Client: Here is the target, an AmtR-like protein from Euryarchaeota: MKEHVKDKKTAIMGAALKLFTERGFHGTSTAQISKNAGVATGTLFNYFPTKEDLINSLYFEVKGNLGHSMGVGLEAETTFQDKLKRIWSNLVNWGVNNQEEFLFVGQFCSSPYITKFTRDEVMKEYVFLHNFVDEGIKTGEVRDFPAELVIAMFYQGSREVVNLILDSDSSLDKNKIIADGFQILWRGLAKV
And the starting nanobody: EVQLQESGGGLVQAGGSLRLSCAASGRTYSIGFMGWFRQAPGKEREFVAEIMWRGGNTYYADSVKGRFTISRDNAKNTVYLQMNSLKPEDTAVYYCAARSLFLPFIMYWGQGTQVTVSS

Here is the predicted structure of the unmutated complex.
């Protein structure tokens, strides 16, 4: 008899994601996670020695999935604007289609569970983002704003667009809201 | 700075198999994902597969799912693409690529290796 498909690590992470977003980190025990995942508690600890290890490992998984999703179709884009527009659309659609992951990311960054290792990895990503924005300024695509402000406005703007779409009734034209959100940001960023 | 070197390309008959390798050297601690793109004559470069360096998550283009398998050997800083059940439409130059964990931008490209699948 062949049990397929997901390995036990995937089941544990899925259960953890669900329970953490429903109950918060403090309100969720590893026993609840192992029960929901259909694994023995000892099996959970073989993969994740501590709750902190589990939370940080889940963050890397979720952010890795986000990173992949942001890149879909990006290689077909040639201009700075079209690359940024693609990333924007992919980022918003990821949040709309992956609500538990979207909520988890929002909770994690303000939590006491983030390790120094995880903070250091996040900081490396900011260096790459800073360089991307700086290149846009050098080429004359983007106005000479602080790169940190540009990154923050882009990222937080995308999160607010996700929230708007998720909070709306079924009559909201999602694709139009995504496009309009980008246009608002781009008209502020673009060098005239 | 990271250098990527592909190997393992060649000529193979339809239905056959090839295994591509990509060795990374230099400042490899910055790599979050390694993977493969391909470019057929007259077409745009397209995503094939990538693997997360930590955690082992894999992603595949729909056109290769079930036929191609990406894997890694972290001790050798090497990623492998096992290509099975090859078709003439898999004929392309295959490029190794590396990027950071959280961002979609490819930071490093290999020189490419030719894969030719004859009917």
């Amino acid at each position: 008899m062949k049990e397929h498909v997901k390995d036990k690590k995937t089941a544990i992470m899925g259960a953890a994601l669900k329970l953490f977003t429903e109950r918060g980190f403090h309100g969720t025990s590893t026993a609840q996670i192992s029960k929901n995942a259909g694994v023995a508690t000892g099996t959970l600890f073989n993969y994740f020695p501590t709750k902190e290890d589990l939370i940080n490992s889940l963050y890397f998984e979720v952010k890795g999935n986000l990173g992949h999703s942001m890149g879909v179709g990006l290689e077909a884009e040639t201009t700075f604007q079209d690359k940024l527009k693609r990333i924007w659309s992919n980022l918003v659609n990821w949040g709309v289609n992956n609500q538990e992951e979207f909520l988890f990311v929002g909770q994690f960054c303000s939590s006491p569970y983030i390790t120094k290792f995880t903070r250091d990895e996040v900081m490396k990503e900011y260096v790459f983002l800073h360089n991307f924005v700086d290149e846009g300024i050098k080429t004359g695509e983007v106005r000479d704003f602080p790169a940190e402000l540009v990154i923050a406005m882009f990222y937080q703007g995308s999160r607010e667009v996700v929230n708007l779409i998720l909070d709306s009734d079924s009559s909201l034209d999602k694709n139009k809201i995504i496009a309009d959100g980008f246009q608002i940001l781009w008209r502020g960023l673009a060098k005239v | 700075e990271v250098q990527l070197q592909e190997s393992g390309g060649g000529l193979v008959q339809a239905g056959g198999s090839l295994r591509l390798s990509c060795a990374a050297s230099g400042r490899t601690y910055s790599i979050g994902f390694m993977g493969w793109f391909r470019q057929a004559p007259g077409k745009e470069r397209e995503f094939v597969a990538e693997i997360m360096w930590r955690g082992g998550n894999t992603y595949y283009a729909d056109s290769v799912k079930g036929r191609f398998t990406i894997s890694r050997d972290n001790a050798k800083n090497t990623v492998y693409l096992q290509m099975n059940s090859l078709k003439p439409e898999d004929t392309a130059v295959y490029y190794c690529a590396a990027r950071s964990l959280f961002l979609p931008f490819i930071m490093y490209w290999g020189q490419g290796t030719q894969v030719t699948v004859s009917s």
Where do they meet?

Consultant: On target helices, around Ser57 to Ala76, Ile87, and Phe117 to Phe132, numbering each chain sequentially. All structures and binding effects here are model predictions, not experimental findings.

Client: Is F102L with I106M bad news for binding?

Consultant: Yes, predicted binding suffers. In CDR3, Phe102 lies against target Tyr59, Phe60, Lys63, Val122 and Glu125. Leucine gives up both aromatic partners and Val122, and Met106 reaching target Phe128 apparently doesn't compensate.

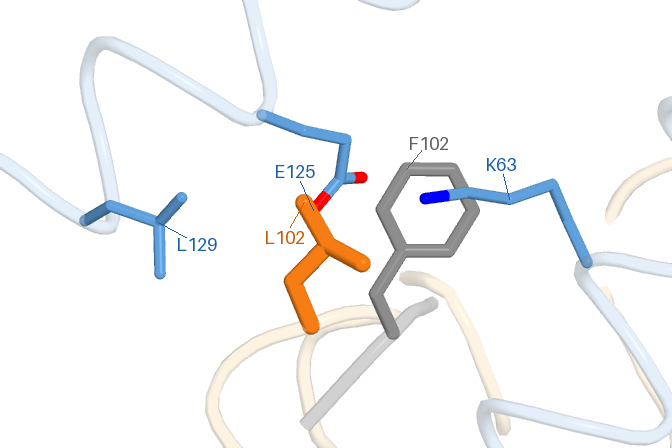
F102L overlaid near target Lys63, Glu125 and Leu129, with old side chains gray, new ones orange and target residues blue. Here and below, any dashes link polar atoms that lie close in one sampled model; some don't hold up in repeat predictions, and the text doesn't count them.

Client: What do G55D, F102A and M107F do to the strength of the complex?

Consultant: They weaken it sharply in the prediction, leaving no reliable pose. Alanine removes the well-surrounded ring at 102, a plausible cause, though Met107's fit against target Phe128 may also matter.

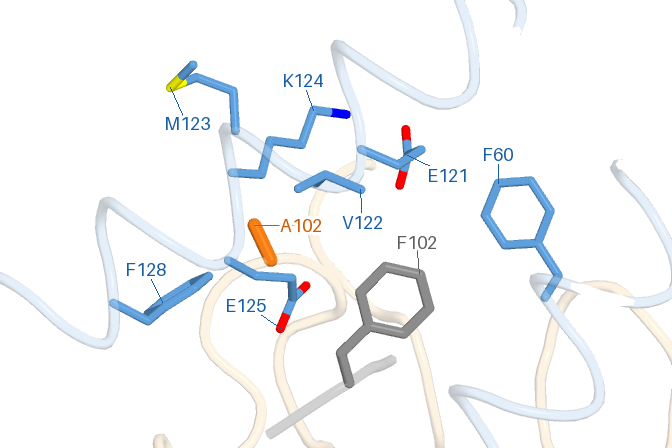
F102A overlaid near target Phe60, Val122 and Glu125.

Client: Does L103S strengthen binding?

Consultant: Yes, it strengthens predicted binding, making this candidate the current lead. Leu103 touches target Glu125, Phe128 and Leu129; serine keeps only Phe128. However, binder Phe33 gains target Gly67 and His68, and binder Arg99 hydrogen-bonds to Gly67's backbone. A smaller residue may let the loops settle differently.

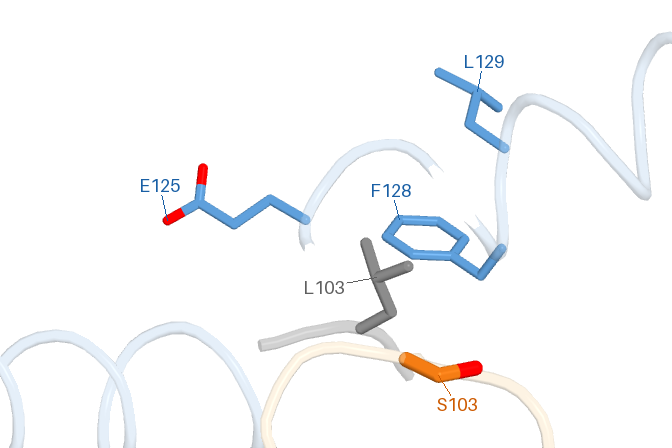
L103S beside target Glu125, Phe128 and Leu129.

Client: Tighter or looser after E50Q and R99Y?

Consultant: Much looser, as modelled, with no dependable placement. Binder Glu50 hydrogen-bonds to target His68, and Arg99 to the neighboring backbone. Both charges disappear together, so neither swap can be singled out.

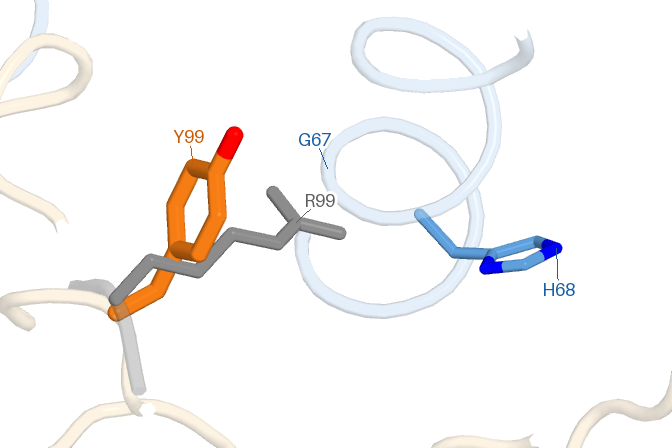
R99Y overlaid near target Gly67 and His68.

Client: Do L101F and F105D spell trouble?

Consultant: Yes, predicted binding suffers badly. Phe101 adds target Gly64 and Glu125 to leucine's contact with Lys63. But Phe105 covers target Leu74, Ile87, Phe128 and Phe132, and aspartate retains only Phe132. Putting a charge on that greasy patch is the likelier problem.

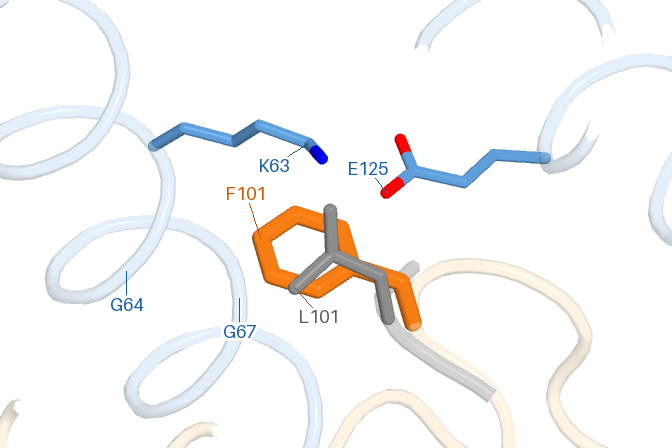
L101F overlaid near target Lys63, Gly64 and Glu125.

Client: How do R99I and F102A affect the complex?

Consultant: They are expected to weaken it greatly, and no clear pose emerges. Isoleucine cannot make arginine's side-chain hydrogen bond, and alanine cannot fill Phe102's space among target Lys63, Leu66, Met70 and Glu125.

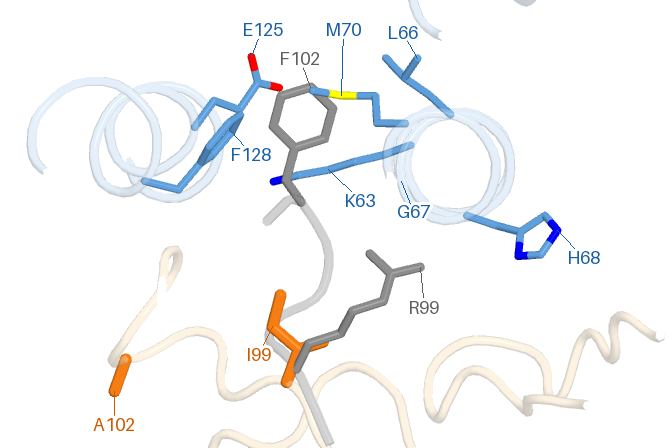
F102A and R99I overlaid near target Lys63, Gly67 and Glu125.

Client: Do F33L, M52L and N57S improve the grip?

Consultant: No, computed binding gets far weaker, with the placement uncertain. Phe33 in CDR1 and Met52 in CDR2 rest on target Gly64, whose missing side chain allows close approach, while Asn57 hydrogen-bonds to target Glu61. Branched leucines may fit poorly, or serine may fall short.

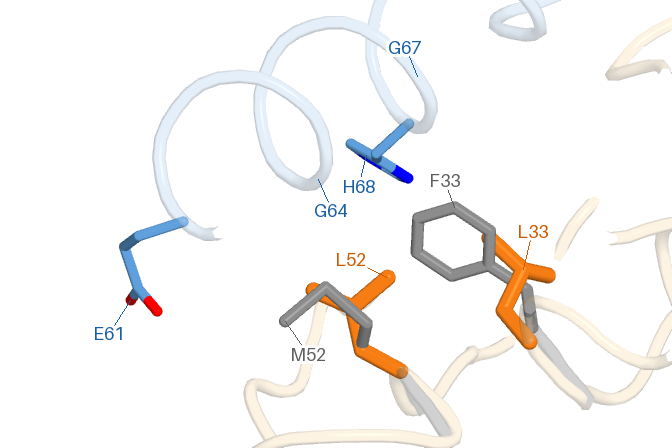
F33L and M52L overlaid near target Gly64, Gly67 and His68.

Client: Tighter or looser with S103T and P104Q?

Consultant: Far looser in the prediction, without a trustworthy pose. Ser103 touches target Phe128, and Pro104 nestles against target Met70, Leu74, Ile87 and Phe128. Polar, flexible glutamine seems a poor substitute there, though threonine may contribute.

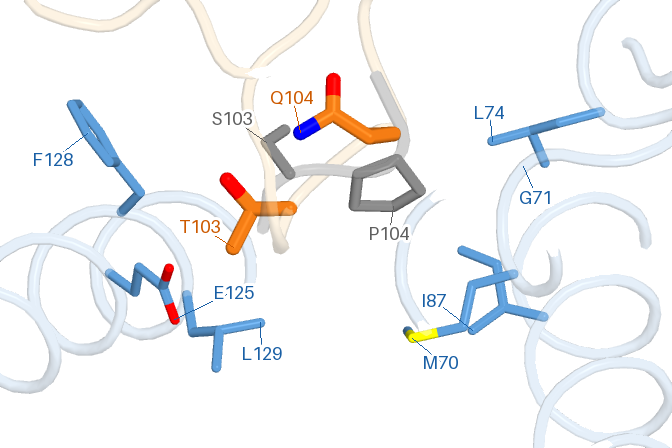
P104Q and S103T near target Met70, Leu74, Ile87 and Phe128.

Client: Are R54Y, G55S and S100G bad news?

Consultant: No, good news: predicted binding rises, and all three join the current lead. None of the old residues holds a steady contact, nor does Tyr54; Ser55 merely grazes target Glu61, and Gly100 target Glu125. Binder Phe102 regains target Val122 while Arg99 loses its hydrogen bond, so the contacts don't clearly explain the gain.

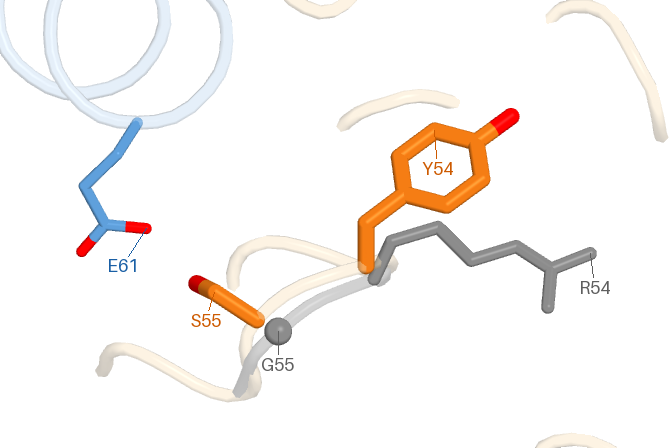
G55S and R54Y near target Glu61.

Client: What do Y29Q and F105A do to binding strength?

Consultant: They weaken it, as modelled. Tyr29 only brushes target Lys124, so glutamine loses little. Alanine, however, nearly abandons Phe105's hold on target Leu74, Ile87 and Phe132, suggesting this patch needs bulk.

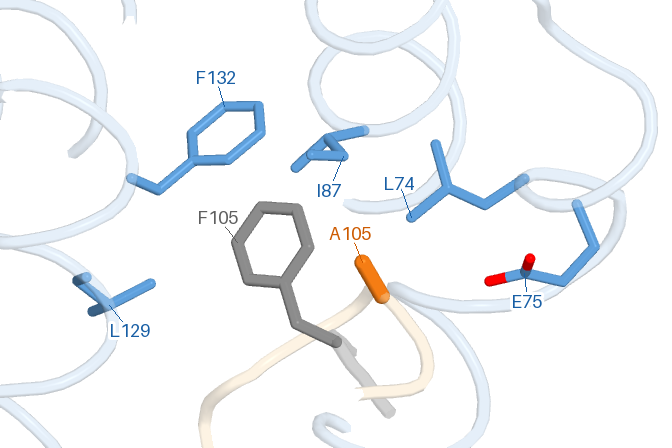
F105A beside target Leu74, Ile87 and Phe132.

Client: Do E50V and Y59S strengthen the interaction?

Consultant: No, predicted binding gets much weaker, and the pose is unresolved. Binder Glu50 hydrogen-bonds to target His68, while binder Tyr59 leans on that histidine and hydrogen-bonds to target Asn65. Valine lacks a polar group and serine lacks reach, which probably undoes this cluster.

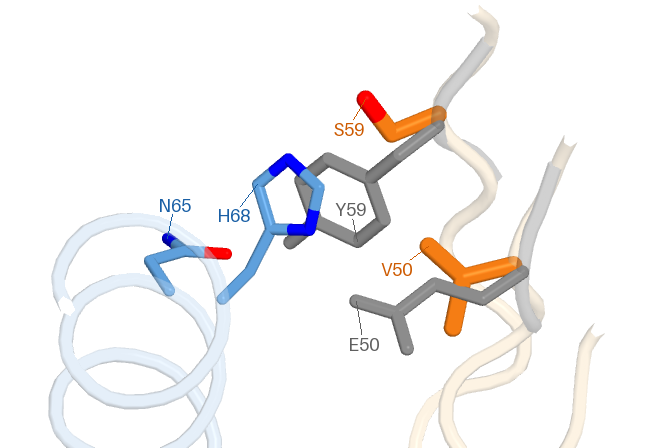
Y59S and E50V overlaid near target Asn65 and His68.

Client: Tighter or looser after Y29N, S103K and F105M?

Consultant: Considerably looser, by prediction. Asn29 skims target Lys124 as tyrosine does. Lys103 trades serine's backbone hydrogen bond with target Glu125 for contact with Phe128, and Met105 reaches target Phe128 but loses Ile87. Either a long residue at 103 or the missing ring could be responsible.

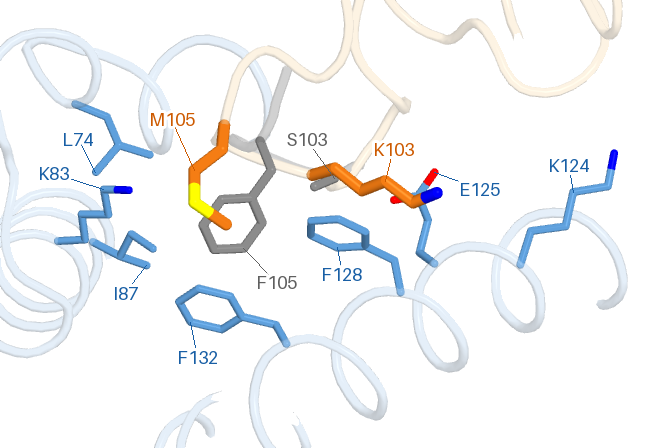
F105M and S103K near target Leu74, Ile87, Glu125 and Phe128.

Client: Do Y59L and L101P hurt?

Consultant: Yes, modelled binding suffers heavily. Leu59 still touches target His68 but cannot hydrogen-bond to Asn65. Proline largely gives up Leu101's packing on target Phe60 and Gly64, and binder Pro104 leaves target Leu74 and Ile87, suggesting a distorted loop.

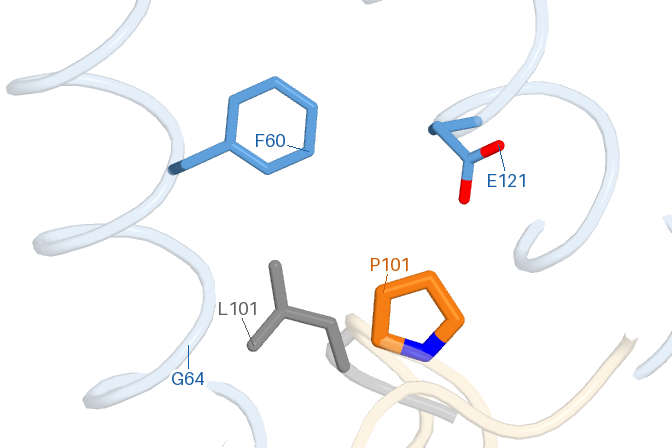
L101P beside target Phe60, Gly64 and Glu121.

Client: What happens to the complex with E50G, S55D and F102I?

Consultant: It is predicted to weaken severely, with no convincing pose. Glycine removes the side chain that bonds to target His68, aspartate brings a like charge near target Glu61, and isoleucine replaces the ring packed against target Phe60 and Val122. Any could matter.

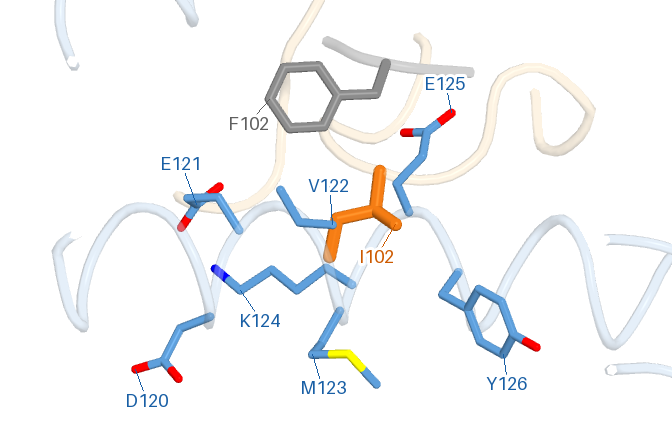
F102I overlaid near target Glu121, Val122 and Glu125.

Client: Do Y29F and N57T strengthen binding?

Consultant: Yes, they strengthen computed binding, and both enter the current lead. Phe29 remains marginal against target Lys124. Thr57 preserves asparagine's hydrogen bond to target Glu61 and adds packing on target Lys2, which may account for the gain.

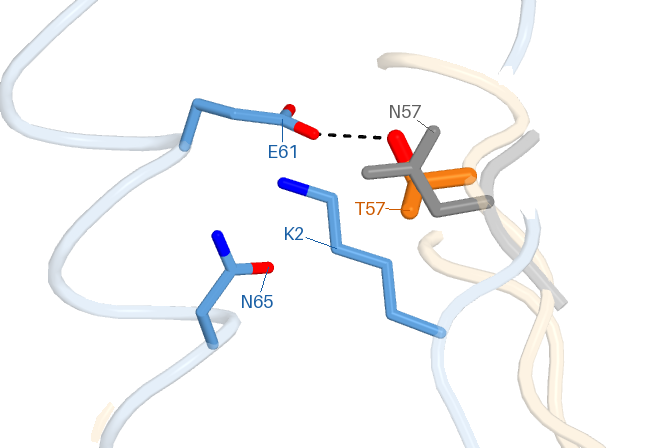
N57T beside target Lys2, Glu61 and Asn65.

Client: Tighter or looser with W53L and L101Y?

Consultant: Tighter, as predicted, so this candidate becomes the current lead. Neither residue at 53 holds a steady contact. Tyr101 keeps target Phe60 and gains Glu121, giving up Gly64 and a backbone bond to Glu125. Binder Met52 also reaches Phe60, Tyr54 meets target Ser57, and Phe29 forms a backbone hydrogen bond with target Lys124. Fuller coverage of Phe60 may help.

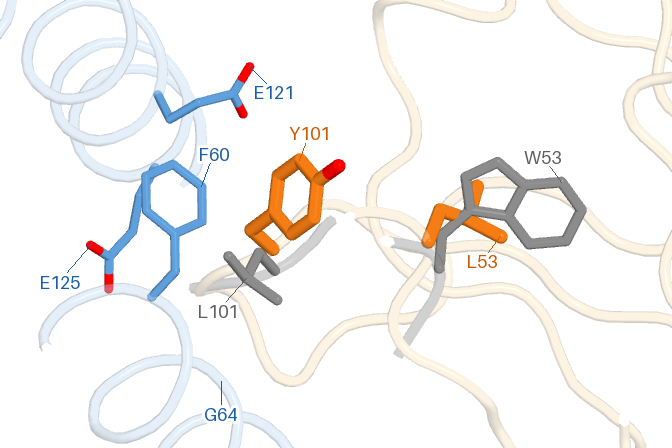
L101Y and W53L near target Phe60, Gly64, Glu121 and Glu125.

Client: Is F29V bad news?

Consultant: No, the prediction is neutral, and the current lead keeps Phe29. Valine only grazes target Lys124 where phenylalanine has a backbone hydrogen bond, so neither that bond nor the ring seems essential.

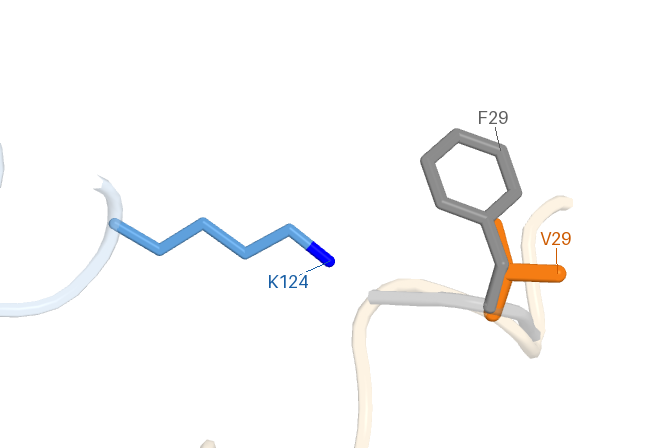
F29V beside target Lys124.

Client: What do R99G and Y101P do to the complex's strength?

Consultant: They weaken it drastically in the prediction, and no firm pose remains. Arg99 now only skirts target Gly64, Gly67 and His68, but Tyr101 presses on target Phe60 and Glu121. Proline removes that aromatic surface, and both swaps could reshape CDR3.

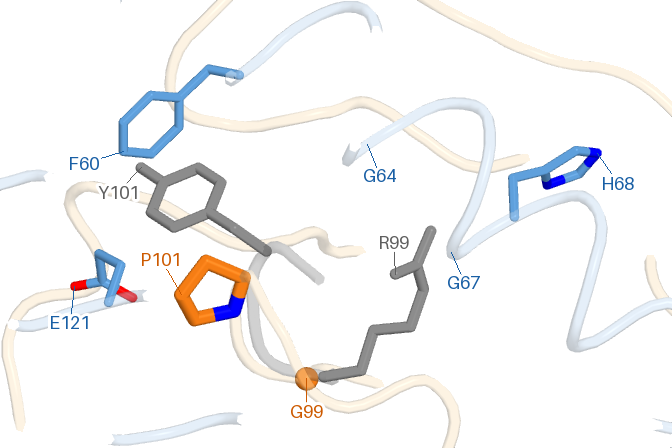
Y101P and R99G overlaid near target Phe60, His68 and Glu121.

Client: Which design comes out best overall?

Consultant: The one carrying Y29F, W53L, R54Y, G55S, N57T, S100G, L101Y and L103S. It is predicted to bind far better than the start, with a confidently modelled interface.
Its sequence is: EVQLQESGGGLVQAGGSLRLSCAASGRTFSIGFMGWFRQAPGKEREFVAEIMLYSGTTYYADSVKGRFTISRDNAKNTVYLQMNSLKPEDTAVYYCAARGYFSPFIMYWGQGTQVTVSS

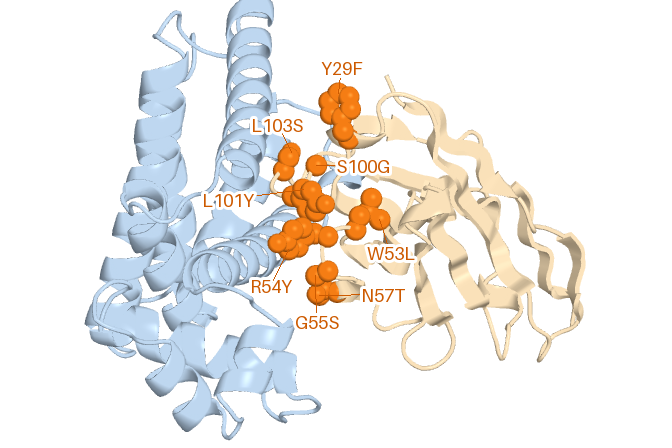
The final complex, with the target pale blue, the binder pale orange and side chains differing from the start as orange spheres.

Client: So what does this target want from a binder?

Consultant: The predictions favor aromatic rings around target Phe60, supplied by binder Tyr54, Tyr101 and Phe102, the last also reaching target Lys63, Val122 and Glu125. They favor binder Pro104 and Phe105 on the hydrophobic patch of target Met70, Leu74, Ile87, Phe128 and Phe132, with a small serine at 103 and Phe33 over target Gly64.

On the polar side, they favor binder Glu50 bonding to target His68, binder Tyr59 to target Asn65, and binder Ser55 and Thr57 to target Glu61. Binder position 29 tolerates phenylalanine or valine.

They disfavor losing the rings at binder 102 or 105, placing charge on the hydrophobic patch, putting proline at 101, and replacing Glu50, Tyr59 or Arg99. Those warnings all come from combined swaps, so each residue's share remains an inference.